Biochemist: What is the target, and where is its site?

Structural biologist: It is a DUF2059 domain-containing protein from Methylobacteriaceae. The site is mostly helical, mixing hydrophobic and polar side chains. All structures and binding effects here are computed, not measured.

Biochemist: The target reads: MKTTKAVLCLAAVLALPLAARADDNADKLAVATKLTEKTVLKNLDTGFGGALEKTVSTMPEGKAEKVRKEAKAEFDKQRKELLDGLSKQYADKFSLDELKELDKIYDDKTYQKFQAVNADPKSEVNLLSQAVVTRLLNMLTLAAASDQTGGAPGGLPGGMPTPAPTPTK

The starting 72-residue minibinder reads: DDEEEVEEELEEAISIAEVFFRAFLEFFSKGRNKDGYDPGEAIIILNFIIRLYRRLVRKAIRAVRRRRRRRR

Backbone model:
């Protein structure tokens, strides 16, 4: 029995996992891609569209079209990188059954209600996070101002926009 | 004249990027997303918005620096 254990068992183990992983990986990637598109990317697409149209709403049509084209080109590039990266990570980290279960969880009415309550601007739950988000916006505004000067840290004066409503006294 | 036009174009492009960045952040940070999202999605979305904004600003700055090199 010891002399036959190595050949057939090793070949069967290597052959079976390779064939199963190839089929399983393609199915997992498809489910992970669908999951990523219907969750994270759906929200990104909606937010990008709304923000873009708000931004260009006061512009002449010729300028608005140039802004749309440039912003969309960069968004589409970054979106593809995010989709491909997340889908691969989820396909690598979860089994096919787990990915299908996640897909089912995101369709669950109770979970959808939980997400809606957390996102509702009229919810007391949302109020708890707004102070943190305001502080984050102020920090990101300062960081963005530093990038304008070619990466010189902390060199930008009080050119901060509206997220920091400080009295001018 | 040409230098003033380039400076105005850069200031305008950066201002547009800032308005867009704030509108994008406000969409998610103040709960204006109608569909809702979970905390994991929020972190991913925030990081994406930050990277997109930085890419747009760097492109504008790089364009100005390219024009300066051409004028020397």
């Amino acid at each position: 029995m010891k002399t036959t254990k190595a050949v057939l068992c090793l070949a069967a183990v290597l052959a079976l996992p390779l064939a199963a992983r190839a089929d399983d990986n393609a199915d997992k990637l498809a489910v992970a891609t669908k999951l990523t598109e219907k969750t994270v990317l759906k929200n990104l697409d909606t937010g990008f569209g709304g923000a873009l149209e708000k931004t260009v709403s006061t512009m002449p049509e010729g300028k608005a079209e140039k802004v749309r084209k440039e912003a969309k080109a960069e968004f589409d590039k970054q979106r593809k990188e995010l989709l491909d990266g997340l889908s691969k990570q989820y396909a690598d980290k979860f089994s096919l059954d787990e990915l299908k279960e996640l897909d089912k969880i995101y369709d669950d009415k109770t979970y959808q209600k939980f997400q809606a309550v957390n996102a509702d601007p009229k919810s007391e739950v949302n109020l708890l996070s707004q102070a943190v988000v305001t502080r984050l916006l102020n920090m990101l505004t300062l960081a963005a101002a530093s990038d304008q000067t070619g990466g010189a840290p902390g060199g930008l004066p009080g050119g901060m926009p509206t997220p920091a409503p400080t009295p001018t006294k | 004249d040409d230098e003033e036009e380039v400076e105005e174009e850069l200031e305008e492009a950066i201002s547009i990027a800032e308005v867009f960045f704030r509108a994008f952040l406000e969409f998610f940070s103040k709960g204006r997303n109608k569909d809702g999202y979970d905390p994991g999605e929020a972190i991913i979305i925030l990081n994406f918005i930050i990277r997109l904004y930085r890419r747009l600003v760097r492109k504008a700055i790089r364009a100005v620096r390219r024009r300066r090199r051409r004028r020397r």

How would you classify isoleucine 14 to valine, isoleucine 44 to arginine and isoleucine 61 to leucine together: enhancing, neutral or detrimental?

Structural biologist: Binder Ile14 and Ile61 touch target Gln148, and Ile44 meets target Val40, Leu82 and Leu86. The prediction is strongly detrimental, with no reliable placement. Burying a charge among those hydrophobic residues is a plausible cause, though not isolated.

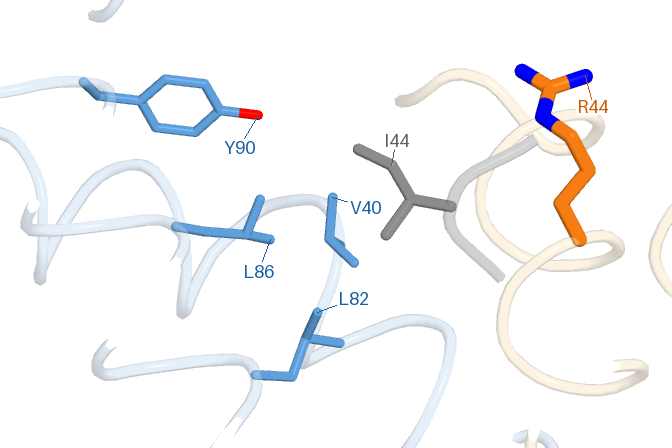
Isoleucine 44 to arginine, overlaid on the earlier pose near target Val40, Leu82 and Leu86, with the old side chain gray, the new orange and target residues blue. These views use one predicted model apiece and draw its polar contacts as dashes; the description keeps to bonds found in a majority of the models.

Biochemist: True or false: phenylalanine 20 to glutamine weakens predicted binding.

Structural biologist: Phe20, on the binder's first helix, contacts target Phe48, Ala51, Leu52 and Thr55. True, modelled binding weakens. Glutamine keeps only Thr55, probably because its polar amide suits the hydrophobic patch poorly.

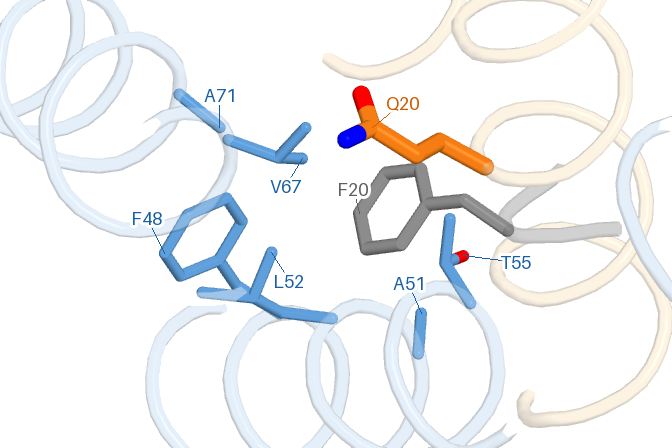
Phenylalanine 20 to glutamine beside target Phe48, Ala51, Leu52 and Thr55.

Biochemist: Does the binder attach better after phenylalanine 48 to methionine?

Structural biologist: The binder's own Phe48, on its second helix, lies against target Leu44, Phe75, Gln78, Arg79 and Leu82. No, it is predicted to attach less well. Methionine retains all but Arg79; a flexible chain may fill this pocket less snugly than a ring.

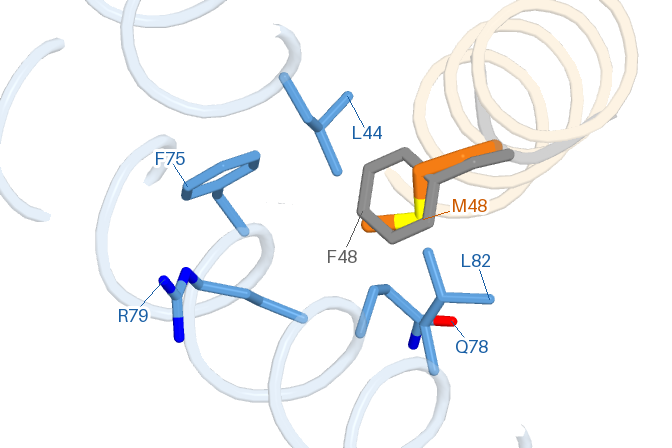
Phenylalanine 48 to methionine among target Leu44, Phe75 and Arg79.

Biochemist: Does a variant with alanine 23 to valine, phenylalanine 24 to leucine and glutamate 41 to glutamine hold more tightly?

Structural biologist: Binder Ala23 touches target Ala51, Phe24 covers target Gly47, Phe48 and Ala51, and Glu41 meets target Thr39 and Val40. Seemingly not; its computed grip loosens greatly. No dependable pose emerges, so the blame cannot be apportioned.

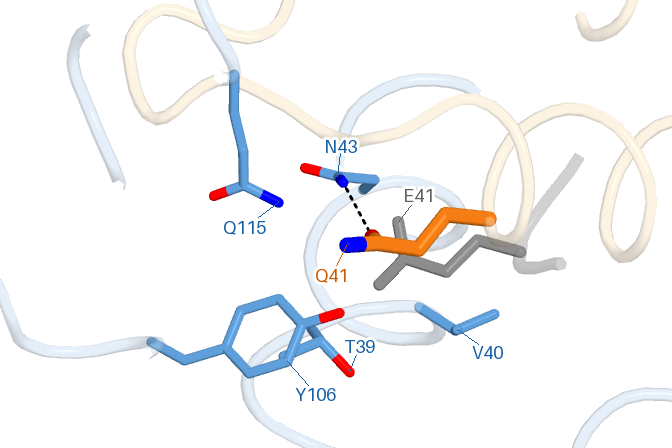
Glutamate 41 to glutamine near target Thr39 and Val40.

Biochemist: True or false: with phenylalanine 48 to valine, predicted binding falls short of the best design so far.

Structural biologist: That is still the starting design, with its ring beside target Leu44 and Phe75. True, it falls far short in the prediction, without a convincing pose. Valine is probably too short for the pocket.

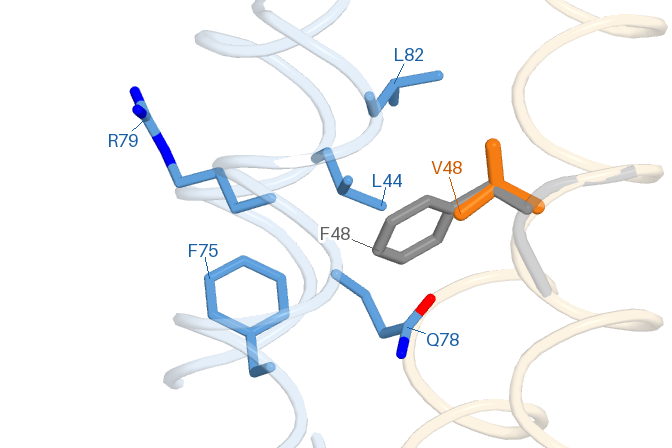
Phenylalanine 48 to valine among target Leu44, Phe75 and Leu82.

Biochemist: Does combining glycine 31 to tyrosine, aspartate 38 to methionine and phenylalanine 48 to tryptophan help or hurt?

Structural biologist: In the binder's loop, Gly31 grazes target Ala119, Pro121 and Asn126, and Asp38 hydrogen-bonds to target Tyr106 and Tyr111; binder Phe48 occupies its pocket. It hurts predicted binding badly, leaving placement uncertain. Tryptophan may be too bulky, but the loop edits could contribute.

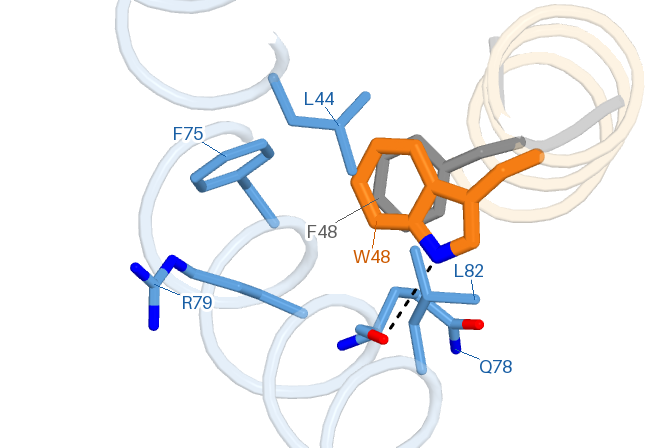
Phenylalanine 48 to tryptophan among target Leu44, Phe75 and Leu82.

Biochemist: How would you classify phenylalanine 20 to tyrosine, phenylalanine 24 to asparagine and phenylalanine 48 to aspartate?

Structural biologist: The first two rings share target Phe48 and Ala51, and the third adjoins target Phe75. Severely detrimental, as computed, with no trustworthy pose. Making three hydrophobic contacts more polar likely makes their burial costly.

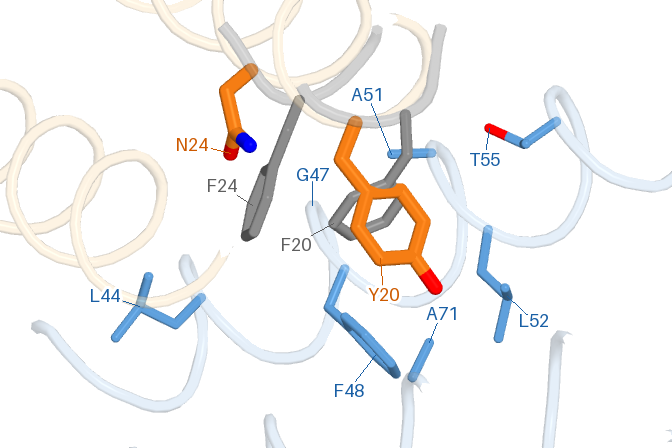
Phenylalanine 20 to tyrosine and phenylalanine 24 to asparagine, overlaid on the earlier pose near target Phe48 and Ala51.

Biochemist: True or false: isoleucine 16 to methionine, aspartate 38 to glutamate and leucine 52 to isoleucine make a weaker predicted binder.

Structural biologist: Binder Ile16 touches target Met59 and Val67, Asp38 bonds to both tyrosines, and Leu52 meets target Glu74 and Phe75. True, it is modelled as weaker. The binder shifts: Met16 reaches target Glu70 and Glu74, Ile52 meets target Gln78, and Glu38 touches target Tyr106 but hydrogen-bonds only to Tyr111. Lost hydrophobic contact may be responsible.

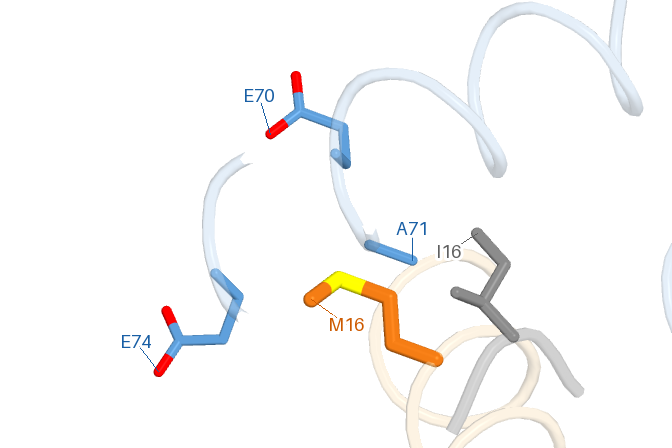
Isoleucine 16 to methionine near target Glu70 and Glu74, with the old binder overlaid on the new pose.

Biochemist: Can you say whether arginine 22 to alanine improves attachment?

Structural biologist: Binder Arg22 only brushes target Thr141. No, predicted attachment is poorer. Alanine finds no lasting partner, and binder Phe28 and Ser29 lose target Asn43 and Val133, respectively. The contacts offer no clear explanation.

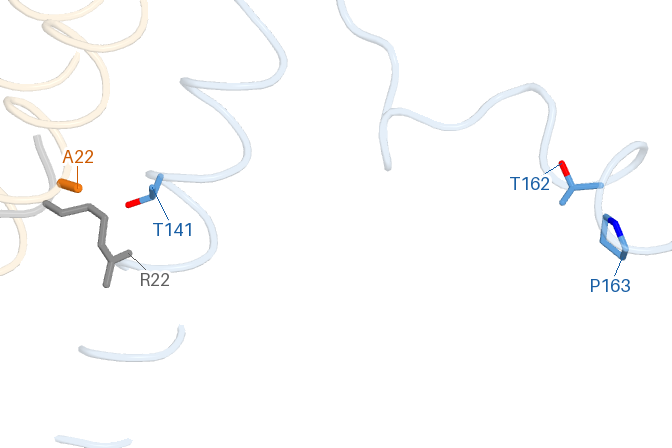
Arginine 22 to alanine near target Thr141, Thr162 and Pro163.

Biochemist: Does the phenylalanine 48 to tyrosine variant hold more tightly?

Structural biologist: The original ring nestles against target Leu44, Phe75 and Leu82. Apparently not; the modelled grip loosens sharply, and no credible pose remains. The pocket probably cannot accommodate the added hydroxyl.

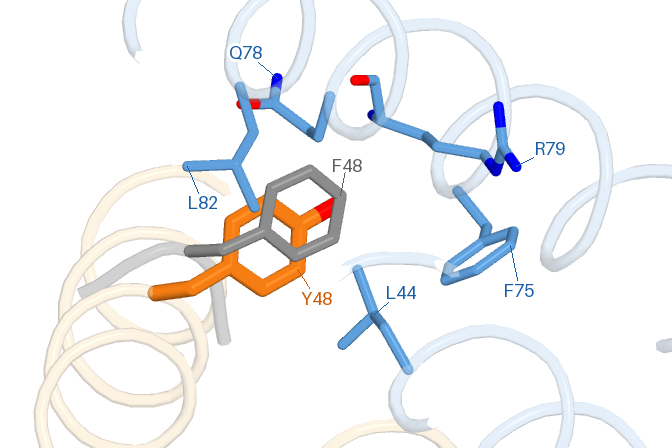
Phenylalanine 48 to tyrosine among target Leu44, Phe75 and Leu82.

Biochemist: True or false: with isoleucine 45 to alanine, the design is no longer expected to bind as well.

Structural biologist: Binder Ile45, on the second helix, rests on target Leu44. True, predicted binding declines. Alanine still touches Leu44 but presumably buries less surface, and binder Asp38 loses its bond to target Tyr111.

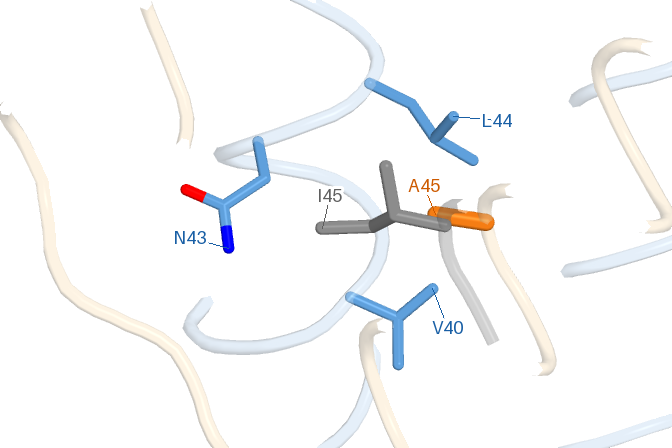
Isoleucine 45 to alanine beside target Val40, Asn43 and Leu44.

Biochemist: Does glutamate 12 to arginine help or hurt?

Structural biologist: Binder Glu12, on the first helix, forms a salt bridge with target Lys63. It hurts greatly in the prediction. The binder shifts, pairing Arg12 with target Glu70 near the like-charged Lys66, while binder Phe20 loses target Ala51 and Leu52. Reversing the charge may pull the helix out of register.

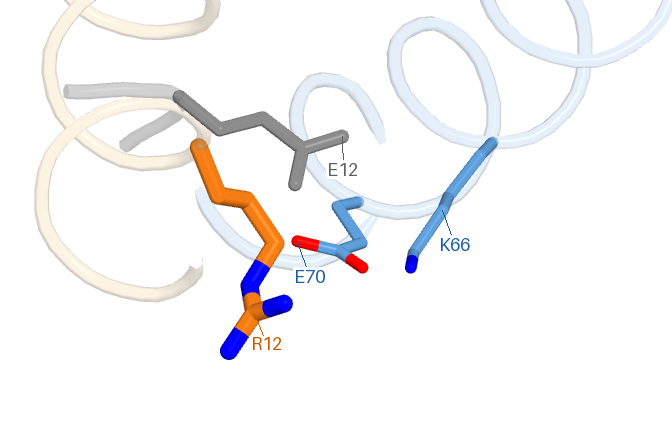
Glutamate 12 to arginine near target Lys66 and Glu70, with the old binder overlaid on the new pose.

Biochemist: Is phenylalanine 20 to leucine enhancing, neutral or detrimental?

Structural biologist: That ring covers target Phe48, Ala51, Leu52 and Thr55. Enhancing, by prediction, so this becomes the best design so far. Leucine keeps all four contacts, and binder Arg51 gains a salt bridge to target Glu81, though some other contacts lapse. Unlike glutamine, leucine is hydrophobic, and it may fit more easily than the ring.

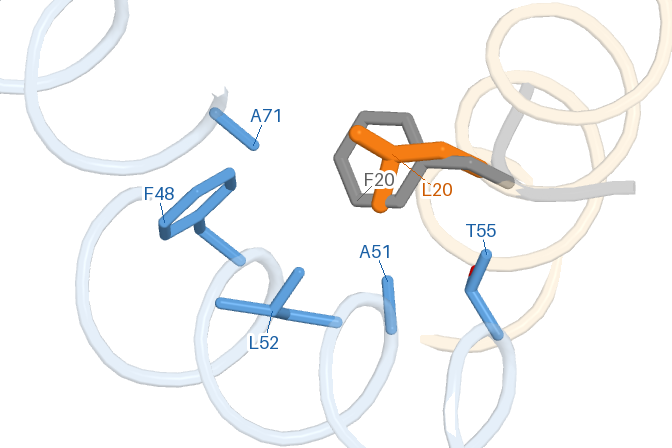
Phenylalanine 20 to leucine beside target Phe48, Ala51, Leu52 and Thr55.

Biochemist: True or false: adding arginine 22 to glutamate, tyrosine 37 to isoleucine and arginine 54 to leucine weakens predicted binding.

Structural biologist: In the Leu20 design, binder Arg22 hydrogen-bonds to target Thr166, Tyr37 skims target Asn43 and Gln115, and Arg54 grazes target Pro161. False, computed binding strengthens, and all three carry forward. In a shifted pose, Glu22 touches target Leu137, Ile37 meets target Asn43, and Leu54 has no consistent partner. Binder Phe21 gains target Leu136, Leu137 and Leu140. Better packing may help, but no single edit can be credited.

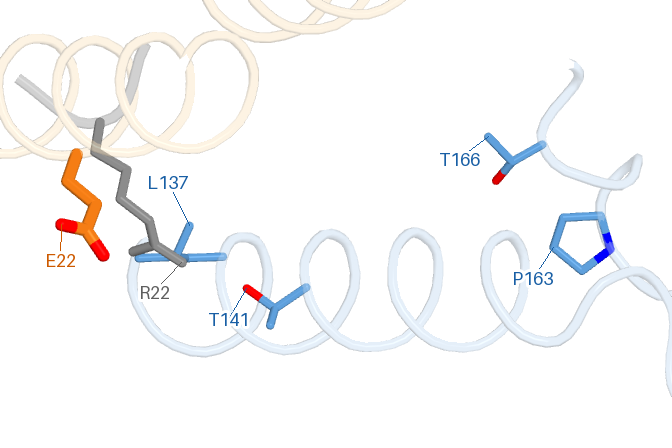
Arginine 22 to glutamate near target Leu137 and Thr166.

Biochemist: Does that design attach better after glutamate 7 to glutamine, phenylalanine 21 to alanine and aspartate 38 to serine?

Structural biologist: Binder Glu7 has no regular partner, Phe21 touches those three leucines, and Asp38 bonds to the two tyrosines. No, predicted attachment is about as before, so these edits are dropped. Ala21 keeps only target Leu137, and Ser38 just brushes target Tyr111 and Gln115. The lost contacts may be dispensable, unless the edits offset one another.

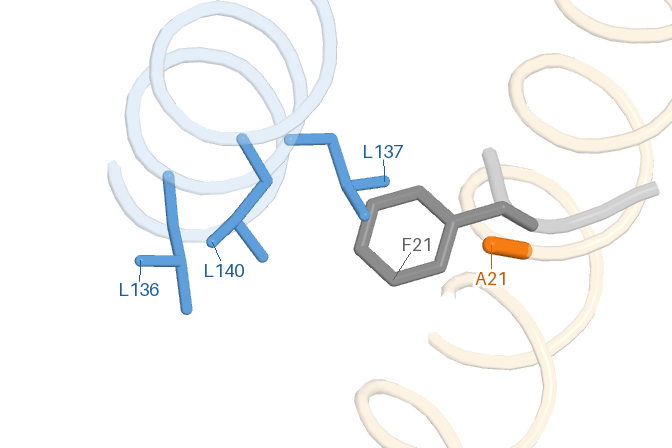
Phenylalanine 21 to alanine beside target Leu136, Leu137 and Leu140.

Biochemist: Which design is best overall?

Structural biologist: The one carrying Leu20, Glu22, Ile37 and Leu54, predicted to bind far better than the start: DDEEEVEEELEEAISIAEVLFEAFLEFFSKGRNKDGIDPGEAIIILNFIIRLYLRLVRKAIRAVRRRRRRRR

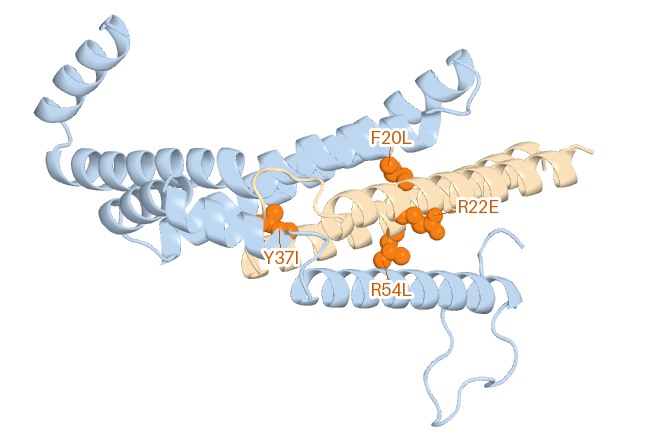
The final complex, with the target pale blue, the binder pale orange and side chains that differ from the start as orange spheres.

Biochemist: What does this target want from a binder?

Structural biologist: The predictions favor closely fitted hydrophobic side chains on both binder helices: phenylalanine at 48, leucine at 20 and isoleucine over alanine at 45. They also favor glutamate at 12, opposite target Lys63. Binder Phe24 and Ile44 look worth keeping, and Glu22, Ile37 and Leu54 worth adding, though that evidence comes only from combined edits. They argue against glutamine at 20, arginine at 12, alanine at 22, and smaller or more polar replacements at 48, even tyrosine.